Swapping side chains in a nanobody against a DUF2513 protein

The target is a DUF2513 domain-containing protein from Bacillaceae: MSMERDMELIRDLLIEFKGYQAGSSVTADDEKEDYHIYLLLEAGLIEAEIRNYMGGSRSFDNLHITTAGHDFIDAAKNETVWKKTKDVLKQKGVEISGVPIGVLKELLKTKMKEYIGLQ

The starting nanobody, numbered sequentially along its chain, is: QVQLQESGGGLVQAGGSLRLSCAASGSDRRPNVMGWYRQAPGKQRELVAHSTNGDTITYADSVKGRFTISRDNAKNTVYLQMNSLKPEDTAVYYCNARVPVRGGLAVDYWGQGTQVTVSS

Predicted structure:
Amino acid sequence: MSMERDMELIRDLLIEFKGYQAGSSVTADDEKEDYHIYLLLEAGLIEAEIRNYMGGSRSFDNLHITTAGHDFIDAAKNETVWKKTKDVLKQKGVEISGVPIGVLKELLKTKMKEYIGLQ
Amino acid sequence: QVQLQESGGGLVQAGGSLRLSCAASGSDRRPNVMGWYRQAPGKQRELVAHSTNGDTITYADSVKGRFTISRDNAKNTVYLQMNSLKPEDTAVYYCNARVPVRGGLAVDYWGQGTQVTVSS
Repeated sequence: MSMERDMELIRDLLIEFKGYQAGSSVTADDEKEDYHIYLLLEAGLIEAEIRNYMGGSRSFDNLHITTAGHDFIDAAKNETVWKKTKDVLKQKGVEISGVPIGVLKELLKTKMKEYIGLQ
Repeated sequence: QVQLQESGGGLVQAGGSLRLSCAASGSDRRPNVMGWYRQAPGKQRELVAHSTNGDTITYADSVKGRFTISRDNAKNTVYLQMNSLKPEDTAVYYCNARVPVRGGLAVDYWGQGTQVTVSS
């Protein structure tokens, strides 16, 4: 079994977290959701403290979106920017989930600049 | 924003009883899980008991038969009746409410804690 990245889930999680009060504690009810929150933490898009409970469950405590996370969300939540980003990748035969997060961040930045009329 | 208010902690002799209460306010949604955790100095926070909307109740093995959790859904309040208390039950007891925000994801709210001290 491989743990594959789901970039639509990463986008959806960040958008969801933007609506939370900073410092919230978050728990996912399945392994895929939990894994993607951990990926956000590893990528530096959020910060949180992992709290392990006896019995094996965990939560992500004191959750904050980082500056890098906000920049990612601001580009990715724009439906036009997100679609254009996916379209460019699709035209090159690349699945969005197969793109390193750093590369995806740069592509999103580029598409946001085009969207607002900058070069 | 959910706020949790615990009450009922204190000092009691071994073999005694205490009843903890926790009221949730500040949300239109009913928590789907409410419960109690405890943390002794230098230890990880551990589940004591929780109750789901589906009436599933779970107790830690160390408290089974001695503690009883109950909910009043109309008041968004959870209770923990603690009988036959032992010095090992000494800890800060935290109320927890888990509020679903979308499928697969929930936010946990915590109270400030109430101290329970059981003297021998």

Every structure and binding outcome here comes from computation rather than experiment.

1. We begin with A106T in the binder's CDR3, and predicted affinity is lower. A106 makes a backbone hydrogen bond to T27, on a target strand. With threonine, the complex cannot be modelled reliably, so we cannot say what becomes of that bond. The starting design remains our template, the best design so far.

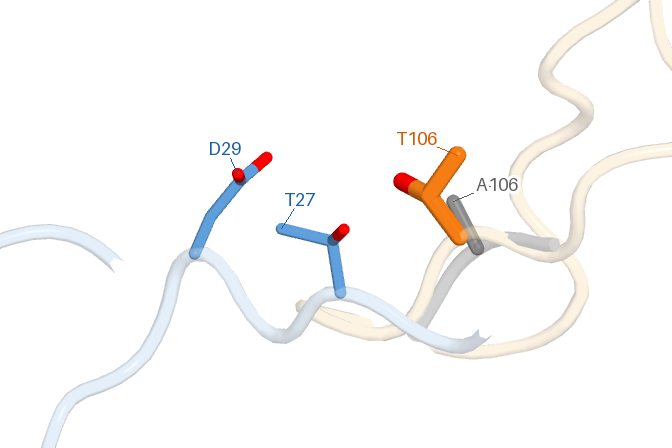
A106T is shown near target T27 and D29, with the old side chain gray, the new one orange and target residues blue. These views use one predicted model apiece and draw its polar contacts as dashes; the text counts only contacts that most of the models share.

2. V101K + G104I, both in CDR3, is predicted to destabilize the complex. In the template, V101 rests against target Y20, and G104 hydrogen-bonds through its backbone to target D29. Lysine brings charge to a nonpolar contact, and isoleucine restricts a backbone that glycine leaves flexible. Either could hurt, but the variant's placement is too uncertain to tell.

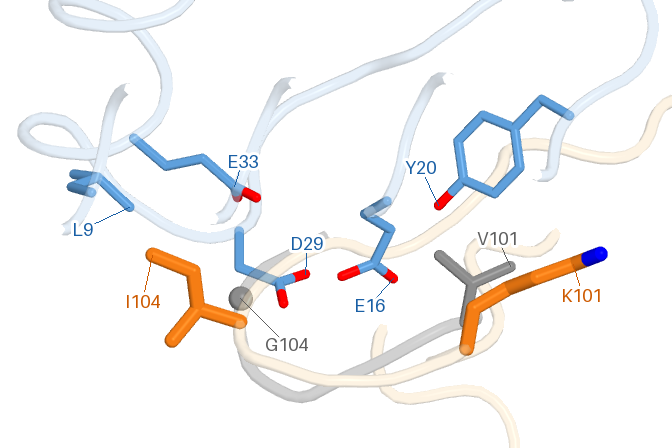
G104I and V101K appear with target L9, E16, Y20, D29 and E33.

3. With R102F + G104L in CDR3, predicted affinity is lower. R102 forms a salt bridge with E33 on a target helix, which phenylalanine cannot do, and the glycine bonded to target D29 again gives way to something bulky. No dependable binding arrangement emerges, and the two swaps cannot be separated.

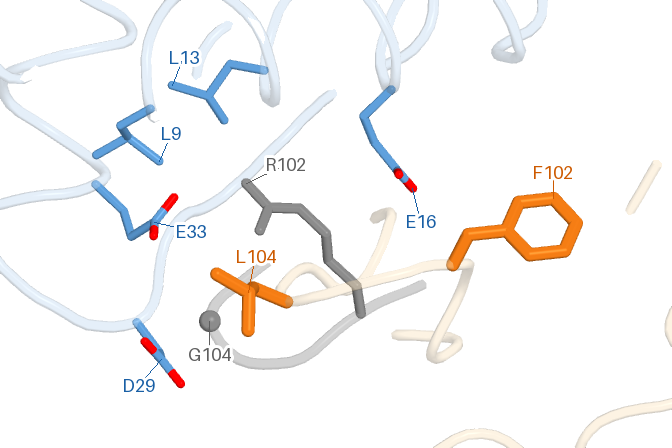
G104L and R102F, laid onto the earlier design's pose, appear with target L9, L13, E16, D29 and E33.

4. G103L + D108L, also in CDR3, is predicted to stabilize the complex greatly. G103 has no consistent target contact, and L103 only grazes target E33. D108 hydrogen-bonds to target T27 and, through its backbone, to target S25. L108 keeps the backbone bond and lies against both residues, while binder R98 gains a salt bridge with target D29. Covering this strand with a nonpolar side chain may suit an acidic target better than bringing it another carboxylate, though neither swap is tested alone. This variant becomes the template.

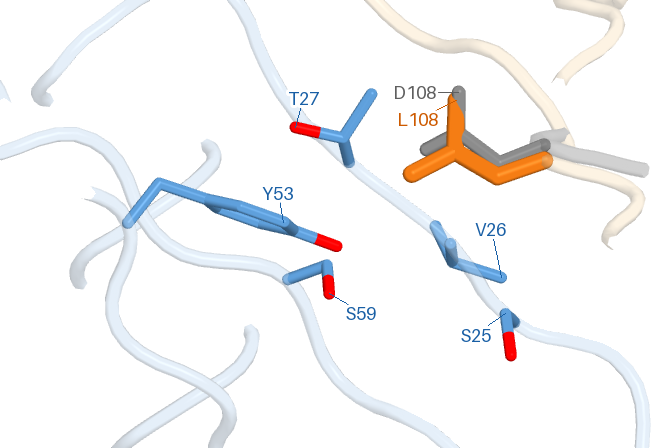
D108L is shown with target S25, V26, T27, Y53 and S59.

5. For A106R, predicted affinity is much lower. The template's alanine sits at a backbone hydrogen bond with target T27, and the arginine variant yields no trustworthy model of the complex. A long, charged side chain may be hard to accommodate so close to the strand.

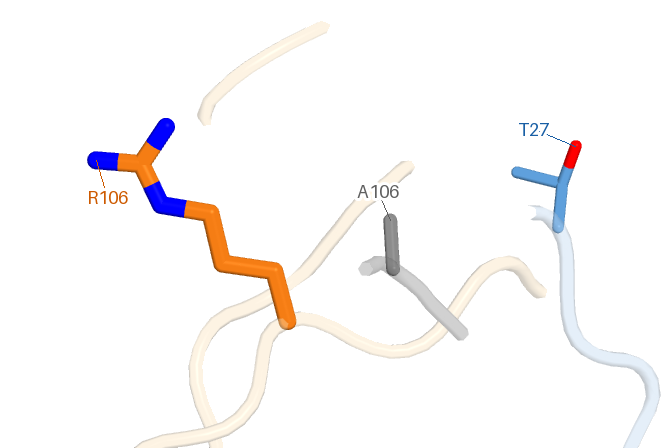
A106R, laid onto the earlier design's pose, is shown beside target T27.

6. We return to A106T, now on the template carrying L103 and L108, and predicted affinity is higher. T106 preserves the backbone bond to target T27 and adds side-chain packing against it. Binder Q44 now meets target N52, and binder R102 trades packing against target E16 for a salt bridge with it. The binder also loses its contacts from R98 to target D29 and from V101 to target Y20. Threonine is well suited to strands, but given variant 1, its benefit seems to depend on the surrounding loop. We carry it forward.

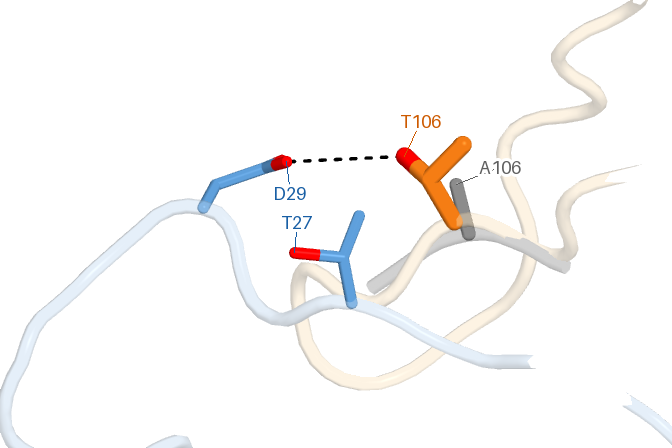
A106T is shown with target T27 and D29.

7. I57T + P100R, in CDR2 and CDR3 respectively, is predicted to destabilize the complex strongly. Position 57 has no regular target contact before or after. P100 has none either, R100 merely brushes target D29, and binder R102 regains packing against target E16. These contacts do not explain the drop, though losing proline's rigidity might unsettle CDR3.

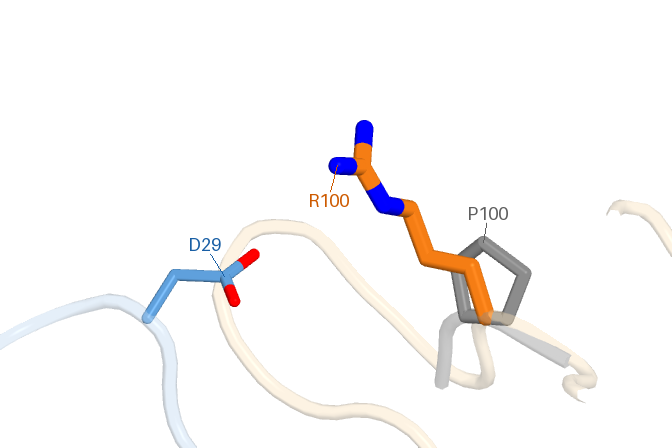
P100R is shown near target D29.

8. V99I, early in CDR3, gives lower predicted affinity. Neither valine nor isoleucine makes lasting contact with the target, so the interface offers no explanation. The template stands.

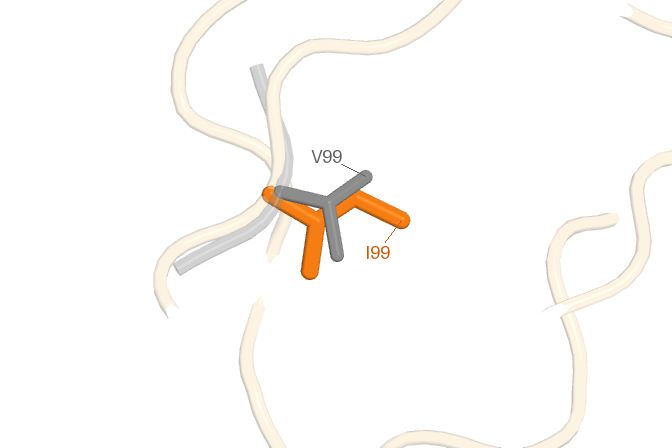
V99I is shown with no target residue close enough to draw.

9. With N32D + V99I + V107L, predicted affinity is higher. Position 32 in CDR1 and position 99 stay clear of the target. In CDR3, V107 contacts target Y20, whereas the longer L107 reaches both Y20 and V26. Fuller coverage of this hydrophobic patch is a plausible cause, especially as V99I alone was unfavorable, but N32D could also contribute. All three swaps enter the template.

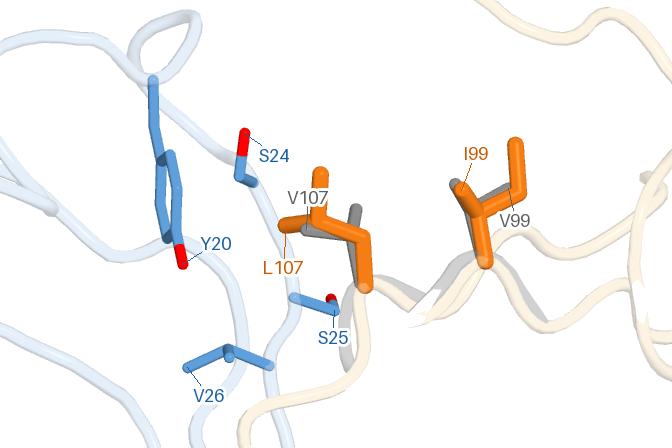
V107L and V99I appear with target Y20, S24, S25 and V26.

10. V33I + N53L leaves predicted affinity essentially unchanged. These binder positions, in CDR1 and CDR2, do not engage the target with either the old or the new side chains. The added hydrophobic bulk seems to have nothing to cover, and we keep the template.

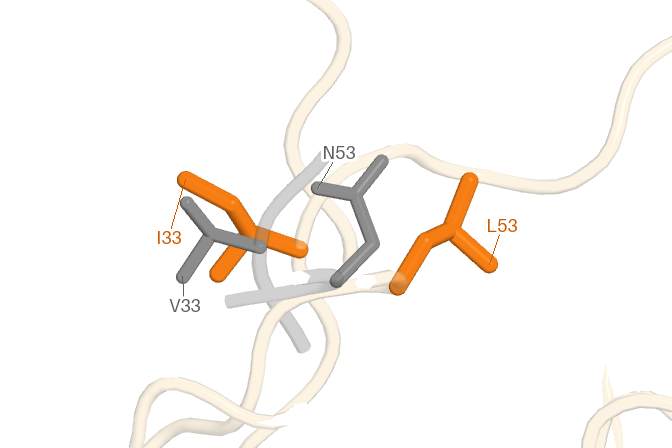
V33I and N53L are shown with no target residue near enough to include.

11. L108R is predicted to destabilize the complex severely. The template's leucine lies across target S25 and T27 while its backbone bonds to S25. With arginine, the binder has no reliable placement. Having now seen both an acidic and a basic residue here, we can infer that this site prefers a nonpolar side chain to either charge.

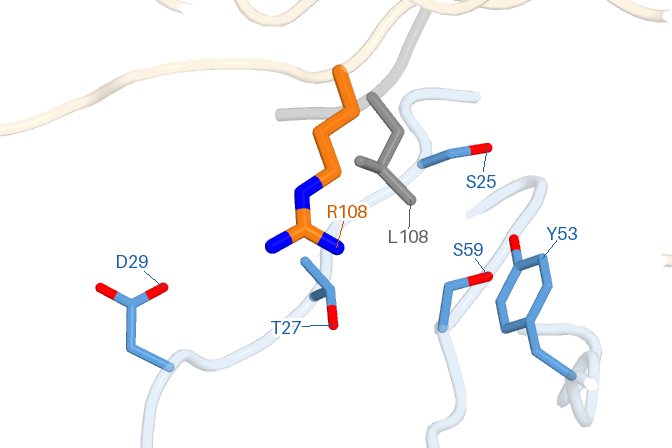
L108R, laid onto the earlier design's pose, appears with target S25, T27, D29, Y53 and S59.

12. For R29I + V33I + N53L, predicted affinity stays about the same. Binder position 29 in CDR1, like the other two, has no persistent target contact before or after. Binder L107 loses its contact with target V26 at no evident cost, which cautions us against crediting that contact alone for variant 9. The template stays.

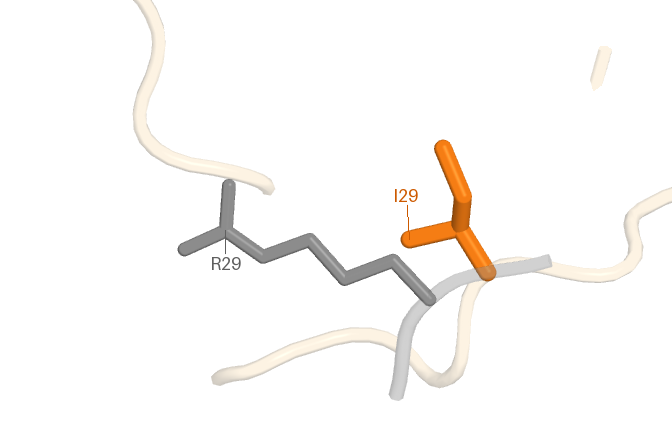
R29I is shown with no target residue within drawing range.

13. L103P + T106S in CDR3 lowers predicted affinity. In the current template, L103 nestles against D12, L13 and E16 on a target helix, whereas P103 only skims target E33. S106 keeps the backbone bond to target T27 but lacks threonine's packing there and its hydrogen bond to target D29. Binder L105 also loses target L13, F17 and V26. Contacts return from binder R98, V101 and R102 to target D29, Y20 and E33 respectively, but apparently do not make up for the lost packing.

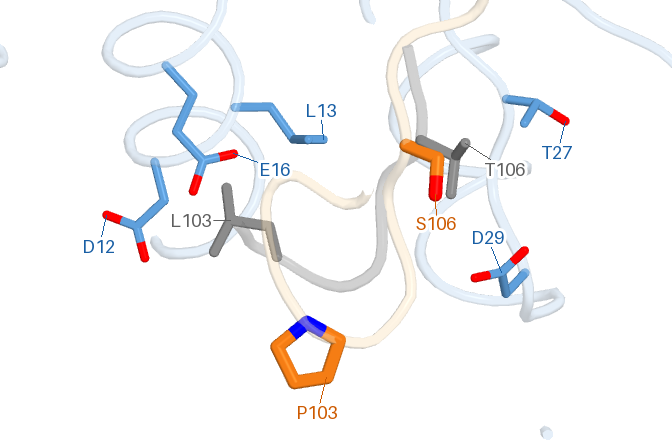
T106S and L103P appear with target D12, L13, E16, T27 and D29.

14. With V101A + L105M + L107T, all in CDR3, predicted affinity is far lower. V101 only lightly touches target E16 and Y20, but L105 sits among target L13, F17, V26 and A28, and L107 covers target Y20 and V26. The variant cannot be placed with confidence. Flexible methionine and smaller, polar threonine may fit this hydrophobic surface poorly, although no single swap can be blamed.

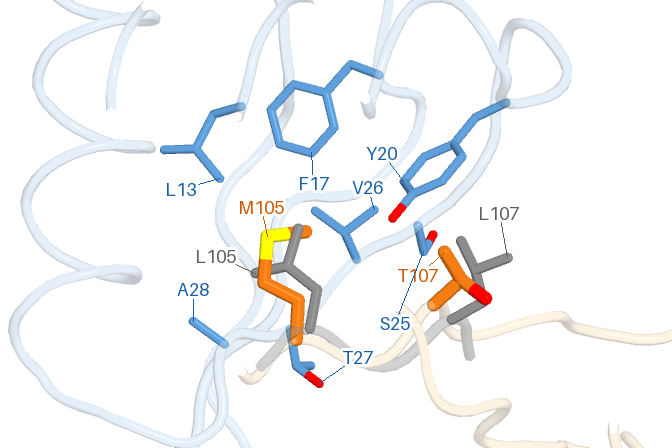
L105M and L107T appear with target L13, F17, Y20, S25, V26, T27 and A28.

15. L103A + L105S + L108G is predicted to destabilize the complex greatly. In the template, L103 covers the target helix, L105 bridges helix and strand, and L108 covers the strand. Shrinking them all leaves no credible model of the complex. That fits a need for nonpolar bulk, without telling us which leucine matters most.

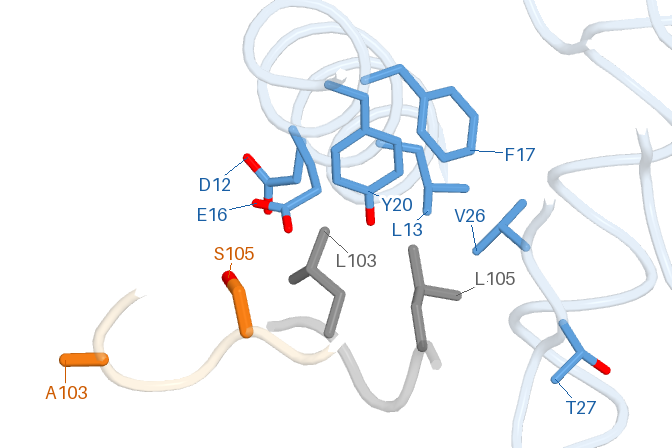
L105S and L103A, laid onto the earlier design's pose, appear with target D12, L13, E16, F17, Y20, V26 and T27.

16. Next is L103P alone, and predicted affinity is lower. Leucine's contacts with target D12, L13 and E16 disappear, and proline makes no stable replacement. As in variant 13, binder L105 loses target L13, F17 and V26, while binder R102 pairs with target E33. Binder L108 picks up target V26. Proline is thus enough to disturb its neighbor's packing, probably by reshaping the loop.

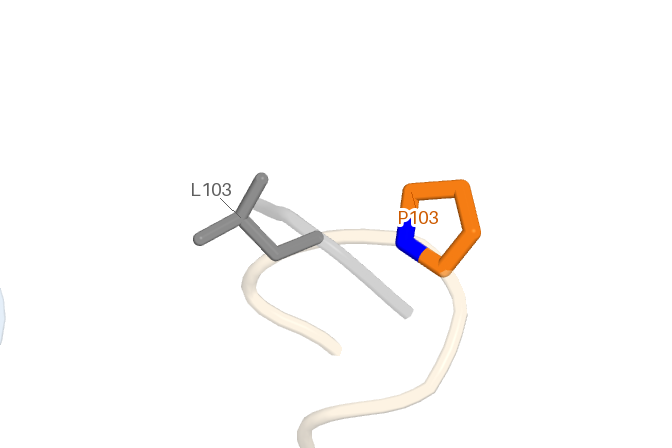
L103P is shown with the old binder laid onto the new pose and no target residue close enough to draw.

17. For G104R + L108S in CDR3, predicted affinity is much lower. R104 retains the backbone bond to target D29, adds packing there, and forms a salt bridge with target D30. S108 keeps the backbone bond to target S25 but gives up leucine's packing against S25 and T27. Binder T106 and L107 also lose packing with target T27 and V26 respectively. The looser fit along the strand probably outweighs the new salt bridge, though replacing glycine may carry its own cost.

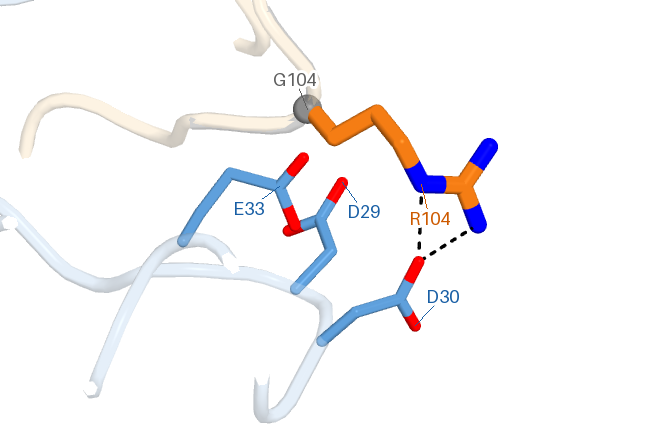
G104R is shown with target D29, D30 and E33.

The best design overall is variant 9, which carries N32D + V99I + G103L + A106T + V107L + D108L. Its interface is modelled with confidence, and its predicted affinity is far higher than that of the starting design.

Its sequence is: QVQLQESGGGLVQAGGSLRLSCAASGSDRRPDVMGWYRQAPGKQRELVAHSTNGDTITYADSVKGRFTISRDNAKNTVYLQMNSLKPEDTAVYYCNARIPVRLGLTLLYWGQGTQVTVSS

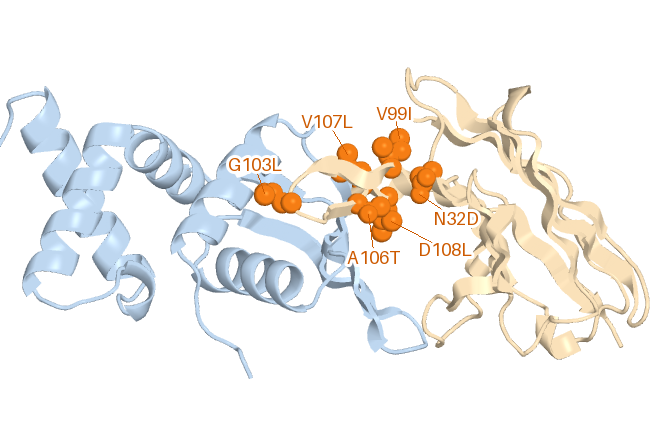
The whole final complex is shown with the target pale blue, the binder pale orange and the side chains that differ from the start as orange spheres.

So what does this target want? The predictions favor a CDR3 that runs along the target's strand, with backbone hydrogen bonds from binder G104, T106 and L108 to target D29, T27 and S25 respectively. Around that pairing, they favor leucines: at 103 against target D12, L13 and E16, at 105 among target L13, F17, V26 and A28, at 107 against target Y20 and V26, and at 108 over target S25 and T27. Threonine suits 106 once L103 and L108 are present, and binder R102 supplies a positive partner for target E16. The binder's framework adds a second patch, never varied here, where Y37, Q44, R45 and W110 gather around target Y53 and E46 meets target M54.

The predictions argue against proline at binder position 103, arginine at 106 or 108, and shrinking the interface leucines. They also favor keeping P100 and G104, although those are only ever replaced alongside other swaps. Hydrophobic swaps at binder positions 29, 33 and 53, away from the target, bring no predicted gain.